# Reading a minibinder interface with a methionine sulfoxide reductase

A tryptophan, with its broad indole ring, sits in a loop of the target, a eukaryotic peptide-methionine (R)-S-oxide reductase. The site around it mixes aromatic, aliphatic and charged side chains, and facing them is a helical minibinder of 92 residues. Every structure and outcome here is computed, and none comes from a binding measurement.

Target sequence: MSYPVEKSDEEWQAVLSKEQFRVLRKQGTEAPYTGKYDKHMPSEGVYTCAGCDAPLYKASHKFKSGCGWPAYFDNIPGAVTRHTDSTLGMQRTEIVCSNCGGHLGHVFKGEGYPTPTDERHCVNSVSMKFSPEDKIVDKAQAQPAGAQTAEGSQPTESKV

Starting binder: PTPNERRLARLFERSARLVERRDEEPGNEEIDREIALTAAEIVRLFIEMRPKTLIGIEMAIGSLDFAKPVLSREEIAEIEARLAAIIADYLR

A model of the two together, with the target as the first chain:
């Protein structure tokens, strides 16, 4: 499987901390309750991949789960890729950065949290960085290339 | 709170302090080893407590991964067998 950003393990180790490498590239897990984003609840901003800076989650996706790791009920469209894995006889759904393949954590369903979705993305803080400005949405905007109309109404929607 | 719950809370506090020190002193192998040893104590305590919730099981699995550098191959196998049994009970 190839990703838009590919590096050898040696190249990754040169730019990642020892703990970042262990988690992002070797599927490690940070200790519960130790991550800097575990209790981090910003009103705005974007969490990005610590390996490649790709946007992953908006601040608005984050919720309090009590699980000891950052929890998100949704992701930026296209940002994460899912793989099934099995751990000690339990199937889990691993999530990785779609841009570099870095291990993020796992997604769980059906837990009954009062959130808009049926999902909890349980993500390692070490796999992420935080950008306080919410500017990357334009890059991740899913707009069909052929969706324009000829009557010139496109400039009128520039407000935020 | 039970004695095991109090001990678990102290271990998580110790783990958090060690990680804070690691962030201040990156690459300090003694701190890394202390973190792994603390994780080993945490996972063994979870095995004793036999968690019945997904969150408890997740914490045990995560703690094992972090503890592996200070565990023998035989210790890892024993812990994995115990966790597999706990997971099997949870899935039933």
């Amino acid at each position: 499987m190839s990703y838009p950003v590919e590096k050898s393990d040696e190249e990754w180790q040169a730019v990642l901390s020892k703990e970042q490498f262990r988690v992002l590239r070797k599927q490690g897990t940070e200790a519960p309750y130790t991550g800097k984003y575990d209790k981090h609840m910003p009103s705005e901003g974007v969490y990005t991949c610590a390996g490649c800076d790709a946007p992953l989650y908006k601040a608005s996706h984050k919720f309090k789960s009590g699980c000891g790791w950052p929890a998100y009920f949704d992701n930026i469209p296209g940002a994460v890729t899912r793989h099934t894995d099995s751990t000690l006889g339990m199937q889990r759904t691993e999530i990785v950065c779609s841009n570099c393949g870095g291990h993020l954590g796992h997604v769980f369903k059906g837990e009954g949290y009062p959130t808009p979705t049926d999902e909890r993305h349980c993500v390692n803080s070490v796999s992420m960085k935080f950008s306080p400005e919410d500017k990357i949405v334009d890059k991740a905007q899913a707009q069909p290339a052929g969706a324009q109309t000829a009557e010139g109404s496109q400039p009128t929607e520039s407000k935020v | 709170p039970t004695p095991n719950e109090r001990r678990l809370a102290r271990l998580f506090e110790r783990s958090a302090r060690l990680v804070e020190r690691r962030d201040e002193e990156p690459g300090n192998e003694e701190i890394d080893r202390e973190i792994a040893l603390t994780a080993a104590e945490i996972v063994r305590l979870f095995i004793e407590m036999r968690p019945k919730t997904l969150i408890g099981i997740e914490m045990a699995i995560g703690s094992l991964d972090f503890a592996k550098p200070v565990l023998s191959r035989e210790e890892i196998a024993e812990i994995e067998a115990r966790l597999a049994a706990i997971i099997a009970d949870y899935l039933r």

Each mutant is made from the running best, initially the starting binder, and compared with it. Substitutions are always in the binder.

## L54->I and I87->L

What happens when leucine and isoleucine trade places, with L54->I in helix 3 and I87->L in helix 4?

Result: The mutant is a poorer predicted binder, so the starting design stays. Position 54 keeps target F108 but exchanges M90 for E111, while position 87 keeps target M90 and loses L88. Moving a side-chain branch may be enough to disturb the fit, though the pair does not show which substitution is responsible.

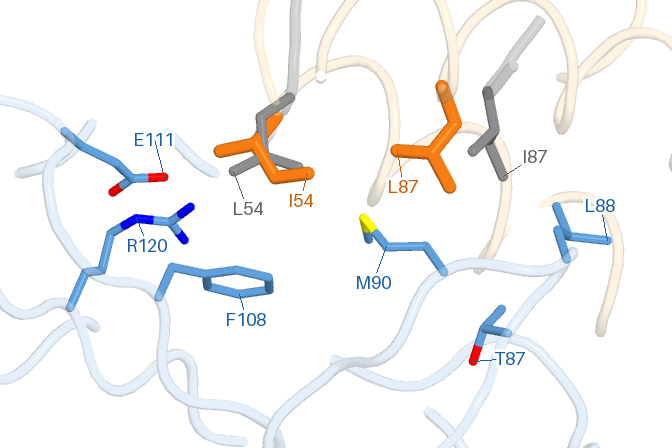
L54->I and I87->L near target L88, M90, F108 and E111, with old side chains in gray, new ones in orange and target residues in blue. These views use one predicted model apiece and draw its polar contacts as dashes; the text goes by what most predictions agree on, which may be fewer bonds.

## M59->Q

How does the binder fare when M59->Q puts a polar amide of similar length into helix 3?

Result: This substitution is predicted to boost binding and is carried forward. M59 lies against target P32, Y33, C67 and W69. Glutamine still rests on P32 and W69, and it forms hydrogen bonds to Y33 and the backbone of C67. It probably benefits from fitting the same space while satisfying nearby polar groups.

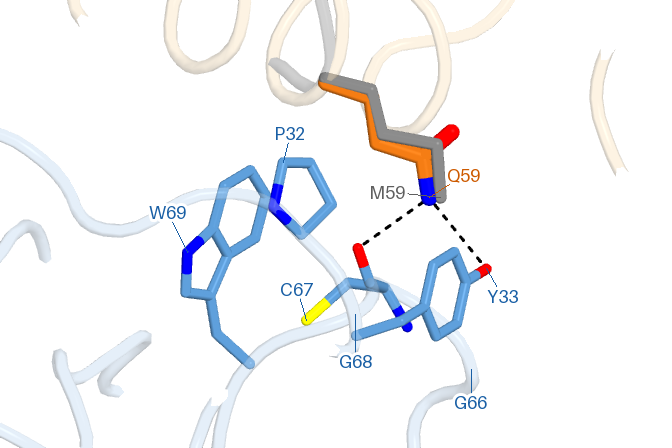
M59->Q among target P32, Y33, C67 and W69.

## I87->L

What does I87->L in helix 4 do on its own?

Result: It gives a poorer predicted binder, and I87 stays. Leucine touches target L88 and M90 just as isoleucine does. Binder I61 even gains contact with L88, and binder L91 with M90, so the contacts do not explain the decline.

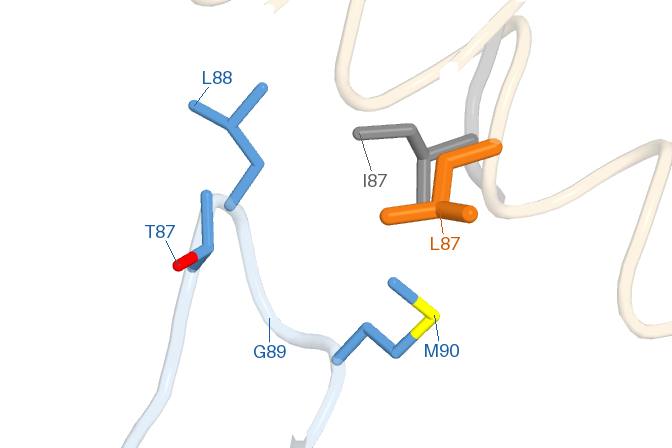
I87->L beside target L88 and M90.

## E58->Y and F66->R

Suppose helix 3 trades an acid for a ring, E58->Y, and a ring for a base, F66->R. Which way does the prediction move?

Result: The double mutant is a better predicted binder and becomes the running best. Y58 gives up a salt bridge to target R120, keeps F108 and adds contact with M90 and R92. F66 lies against target E19, R22, E30 and A31, whereas R66 keeps A31 and forms a salt bridge with E19, despite the nearby positive charge of target R22. Binder D65 also settles against target G28 and T29. This comparison alone cannot divide the credit.

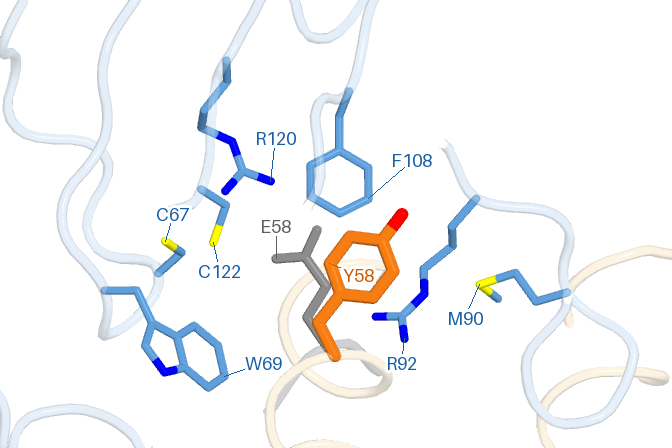
E58->Y with target M90, R92, F108 and R120.

## R66->G

What follows when R66->G removes this helix 3 side chain altogether?

Result: The substitution is predicted to diminish binding greatly, so R66 stays. Glycine makes no lasting contact with the target, losing both the salt bridge to E19 and the contact with A31. Escaping repulsion from target R22 apparently does not compensate, and glycine's flexibility may also weaken the helix.

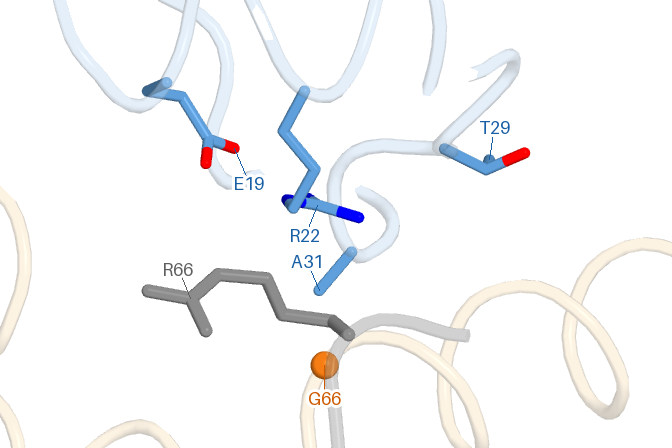
R66->G opposite target E19, R22 and A31.

## L54->H

How does helix 3 respond to a polar ring, introduced by L54->H?

Result: Predicted binding is about the same, and the running best keeps L54. Here leucine touches target M90, while histidine leans on target E111 and forms a hydrogen bond with it. The polar interaction may roughly repay the lost hydrophobic one.

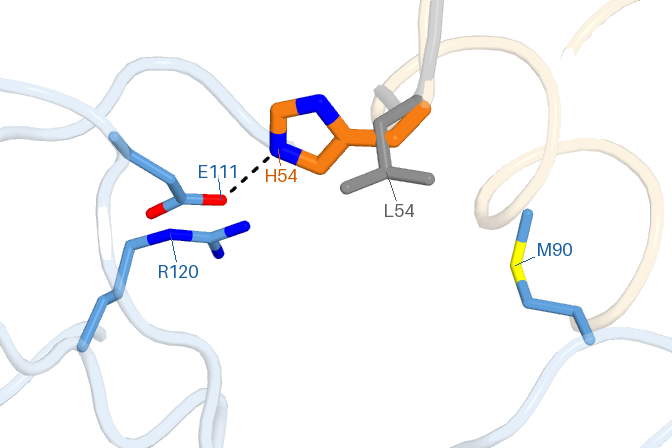
L54->H near target M90, E111 and R120.

## Q59->M

Now that its helix carries Y58 and R66, what does position 59 make of a return to methionine, Q59->M?

Result: This mutant is a far poorer predicted binder and is set aside. Methionine touches target P32, Y33, C67 and W69 but cannot reproduce glutamine's hydrogen bonds to Y33 and the C67 backbone. The exchange favors glutamine in both directions, suggesting that nonpolar contact alone serves this spot less well.

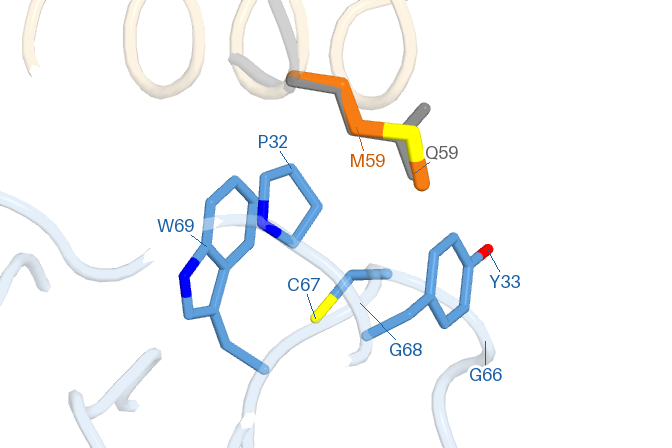
Q59->M surrounded by target P32, Y33, C67 and W69.

## F12->M

In helix 1, F12->M replaces a rigid ring with a flexible hydrophobic chain. What is the effect?

Result: Predicted binding is essentially unchanged, and F12 is retained. Both side chains rest against target P32 and Y33, so an aromatic ring does not seem necessary to cover this patch.

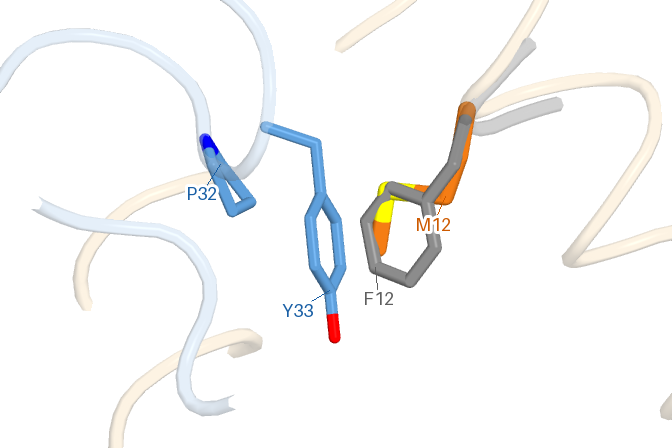
F12->M next to target P32 and Y33.

## Q59->Y

Tyrosine offers both a ring and a hydroxyl group. How does Q59->Y fare in helix 3?

Result: It is predicted to diminish binding sharply, and Q59 stays. Tyrosine touches target T29 and W69, losing the contact with P32 and the hydrogen bonds to Y33 and C67. The binder shifts on the target, and its D65 no longer rests against target T29. The ring may be too bulky or rigid to sit as glutamine does.

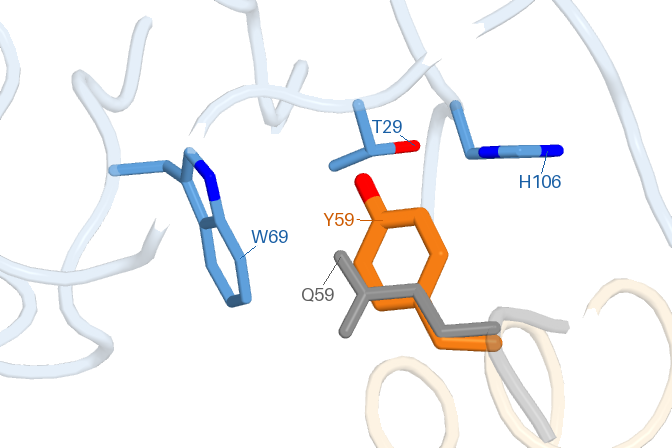
Q59->Y with target T29, W69 and H106, the old binder superimposed on the new pose.

## I55->Y and D65->S

What if helix 3 gains bulk through I55->Y and loses a charge through D65->S?

Result: The pair makes a far poorer predicted binder and is dropped. In the running best, I55 touches target C67. D65 forms a salt bridge with target R22, lies against G28 and T29, and accepts a hydrogen bond from the T29 backbone. The mutant cannot be placed reliably on the target, so its contacts are unknown. Crowding near C67 and loss of the aspartate's interactions are both plausible causes.

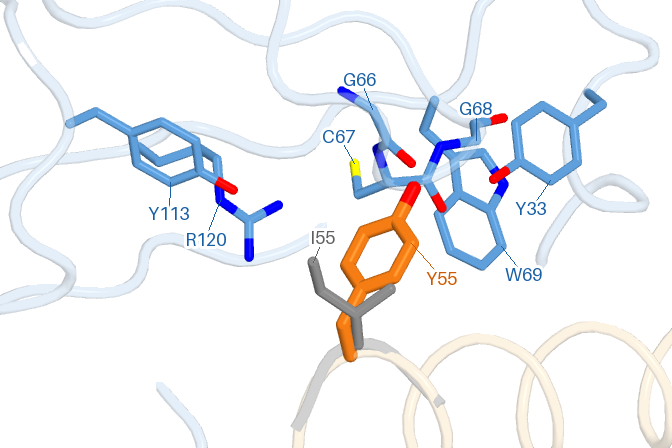
I55->Y near target Y33, C67 and W69, the mutant superimposed on the earlier design's pose.

## D65->L and E80->L

How does the binder respond when two acids become leucines, D65->L in helix 3 and E80->L in helix 4?

Result: Predicted binding falls steeply, and neither substitution is kept. Leucine cannot supply D65's salt bridge to target R22 or its hydrogen bond to T29, and replacing E80 alters a residue that touches target L88. The mutant's placement is too uncertain to read new contacts. Suspicion falls on D65, since both mutants lacking it fare badly, but neither changes it alone.

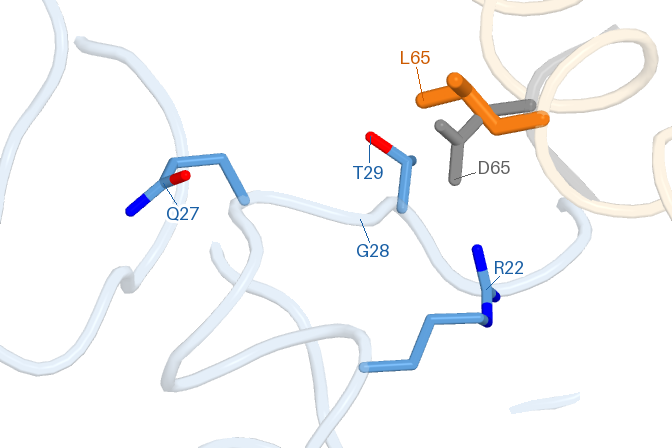
D65->L near target R22, G28 and T29, the mutant overlaid on the earlier design's pose.

## Y58->E

With R66 in place, what happens when Y58->E restores the original glutamate in helix 3?

Result: The reversal is predicted to boost binding, giving a new running best. Tyrosine lies against target M90, R92 and F108. Glutamate keeps F108 and forms a salt bridge with R92, while binder L54 gains contact with target E111. Charge pairing seems to suit this arginine-bearing surface better than a ring does.

This mutant differs from the earlier M59->Q design only by F66->R, so the gain from pairing E58->Y with F66->R can now be traced to the arginine.

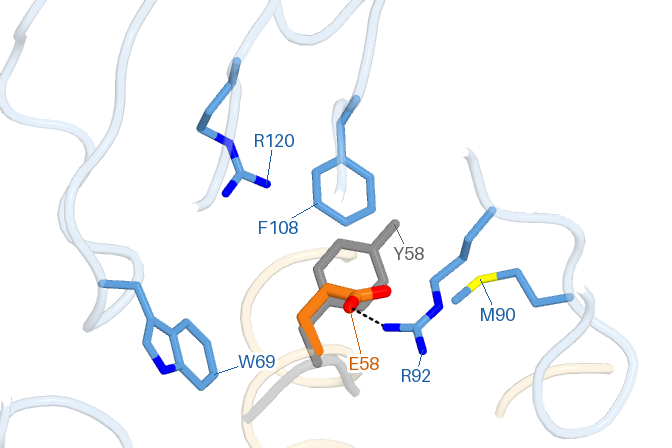
Y58->E facing target M90, R92, F108 and R120.

## D32->Y and E58->F

What comes of replacing acids with aromatic rings, through D32->Y in helix 2 and E58->F in helix 3?

Result: The mutant is a poorer predicted binder, and both acids stay. Y32 still touches target K18, and F58 touches target R92 and F108, but the salt bridges at both positions disappear. Binder E29 pairs with K18 instead, apparently without making up the loss. The outcome fits a preference for glutamate at 58, although the share due to D32->Y is unknown.

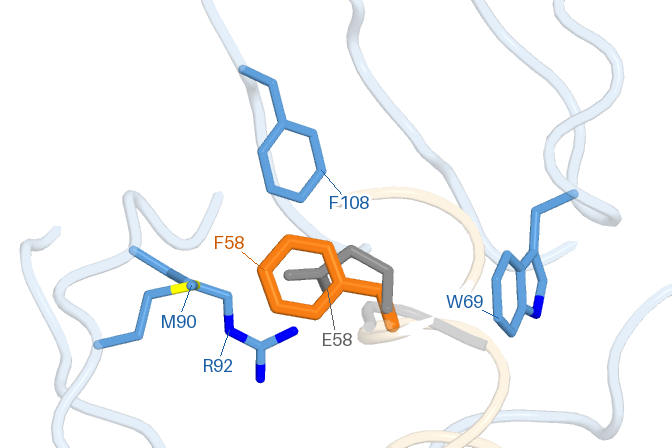
E58->F beside target R92 and F108.

## F12->Y and I87->R

F12->Y adds a hydroxyl to helix 1, and I87->R adds a charge to helix 4. What is their joint effect?

Result: Together they are predicted to diminish binding, and the running best stands. Y12 preserves the contacts with target P32 and Y33, whereas R87 keeps target M90 but loses L88. A charged group on this hydrophobic patch is the likelier cause, though it is not tested separately.

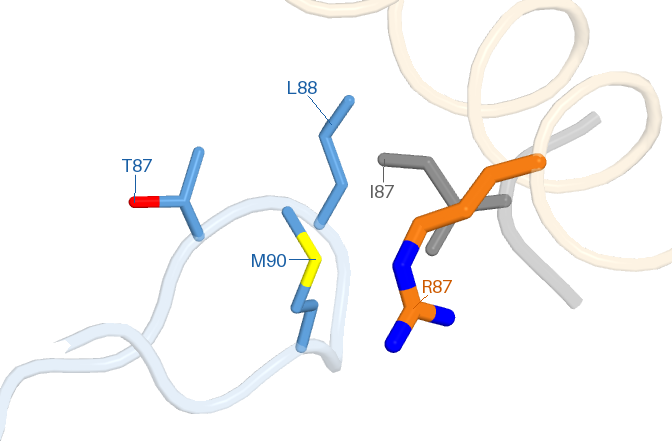
I87->R near target T87, L88 and M90.

## Q59->Y and R66->K

How does Q59->Y behave alongside R66->K, an exchange of one base for another in the same helix?

Result: This combination is a far poorer predicted binder and is not carried forward. Here Y59 touches target P32, Y33, C67 and W69 and makes hydrogen bonds to the same partners as glutamine. K66, like arginine, pairs with target E19 close to target R22. Binder L54 loses target E111, but the contacts hardly explain so large a drop. Both mutants with Y59 fare badly, hinting that shape matters as well as hydrogen bonding.

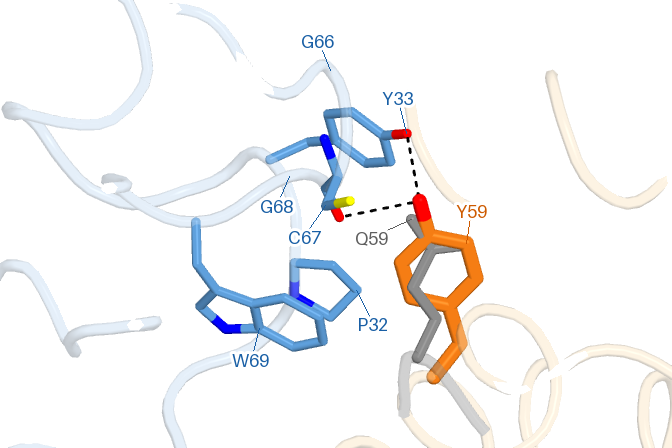
Q59->Y among target P32, Y33, C67 and W69.

## I61->N

What happens when I61->N puts a small amide in place of a branched hydrocarbon in helix 3?

Result: Predicted binding holds about level, and I61 remains. Isoleucine rests on target T87, while asparagine only grazes T87, L88 and M90. Binder L54 also loses contact with target E111. Neither lost contact appears to contribute much.

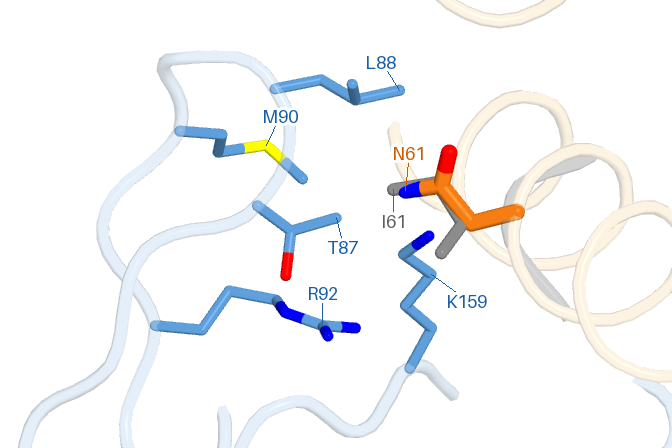
I61->N alongside target T87, L88 and M90.

## L83->F

How does a larger hydrophobic side chain, from L83->F, fare in helix 4?

Result: The mutant is neither a clearly better nor a clearly poorer predicted binder, so L83 stays. Both residues touch target L88, and the ring finds no additional partner, which may be why its size makes little difference.

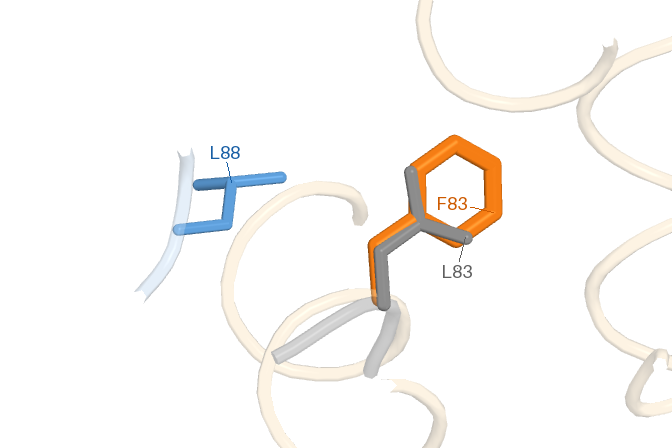
L83->F against target L88.

## What this target wants from a binder

The best design overall is the one produced by Y58->E. It differs from the start by M59->Q and F66->R and is a far better predicted binder, with a confidently modelled interface.

Final binder: PTPNERRLARLFERSARLVERRDEEPGNEEIDREIALTAAEIVRLFIEMRPKTLIGIEQAIGSLDRAKPVLSREEIAEIEARLAAIIADYLR

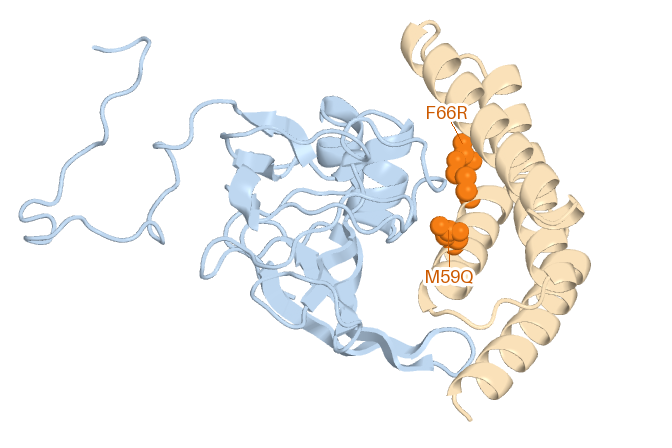
The final complex, with the target in pale blue, the binder in pale orange and the side chains that differ from the start as orange spheres.

The predictions favor an interface carried by helix 3, with polar side chains matched to specific partners. Glutamine at 59 rests on target P32 and W69 while forming hydrogen bonds to Y33 and the C67 backbone. Arginine at 66 pairs with target E19, and glutamate at 58 with target R92. Keeping D65 opposite target R22, I55 against target C67 and, in helix 2, D32 near target K18 also looks prudent, though that evidence comes only from double mutants.

Around these residues, the predictions favor isoleucine at 87 against target L88 and M90, where even leucine does less well. Other positions are more forgiving: methionine at 12, histidine at 54, asparagine at 61 and phenylalanine at 83 each leave predicted binding about the same.

They argue against methionine or tyrosine at 59, glycine or phenylalanine at 66, and aromatic rings at 58. At these positions, a side chain's fit and polar partners appear to matter more than how many target residues it touches.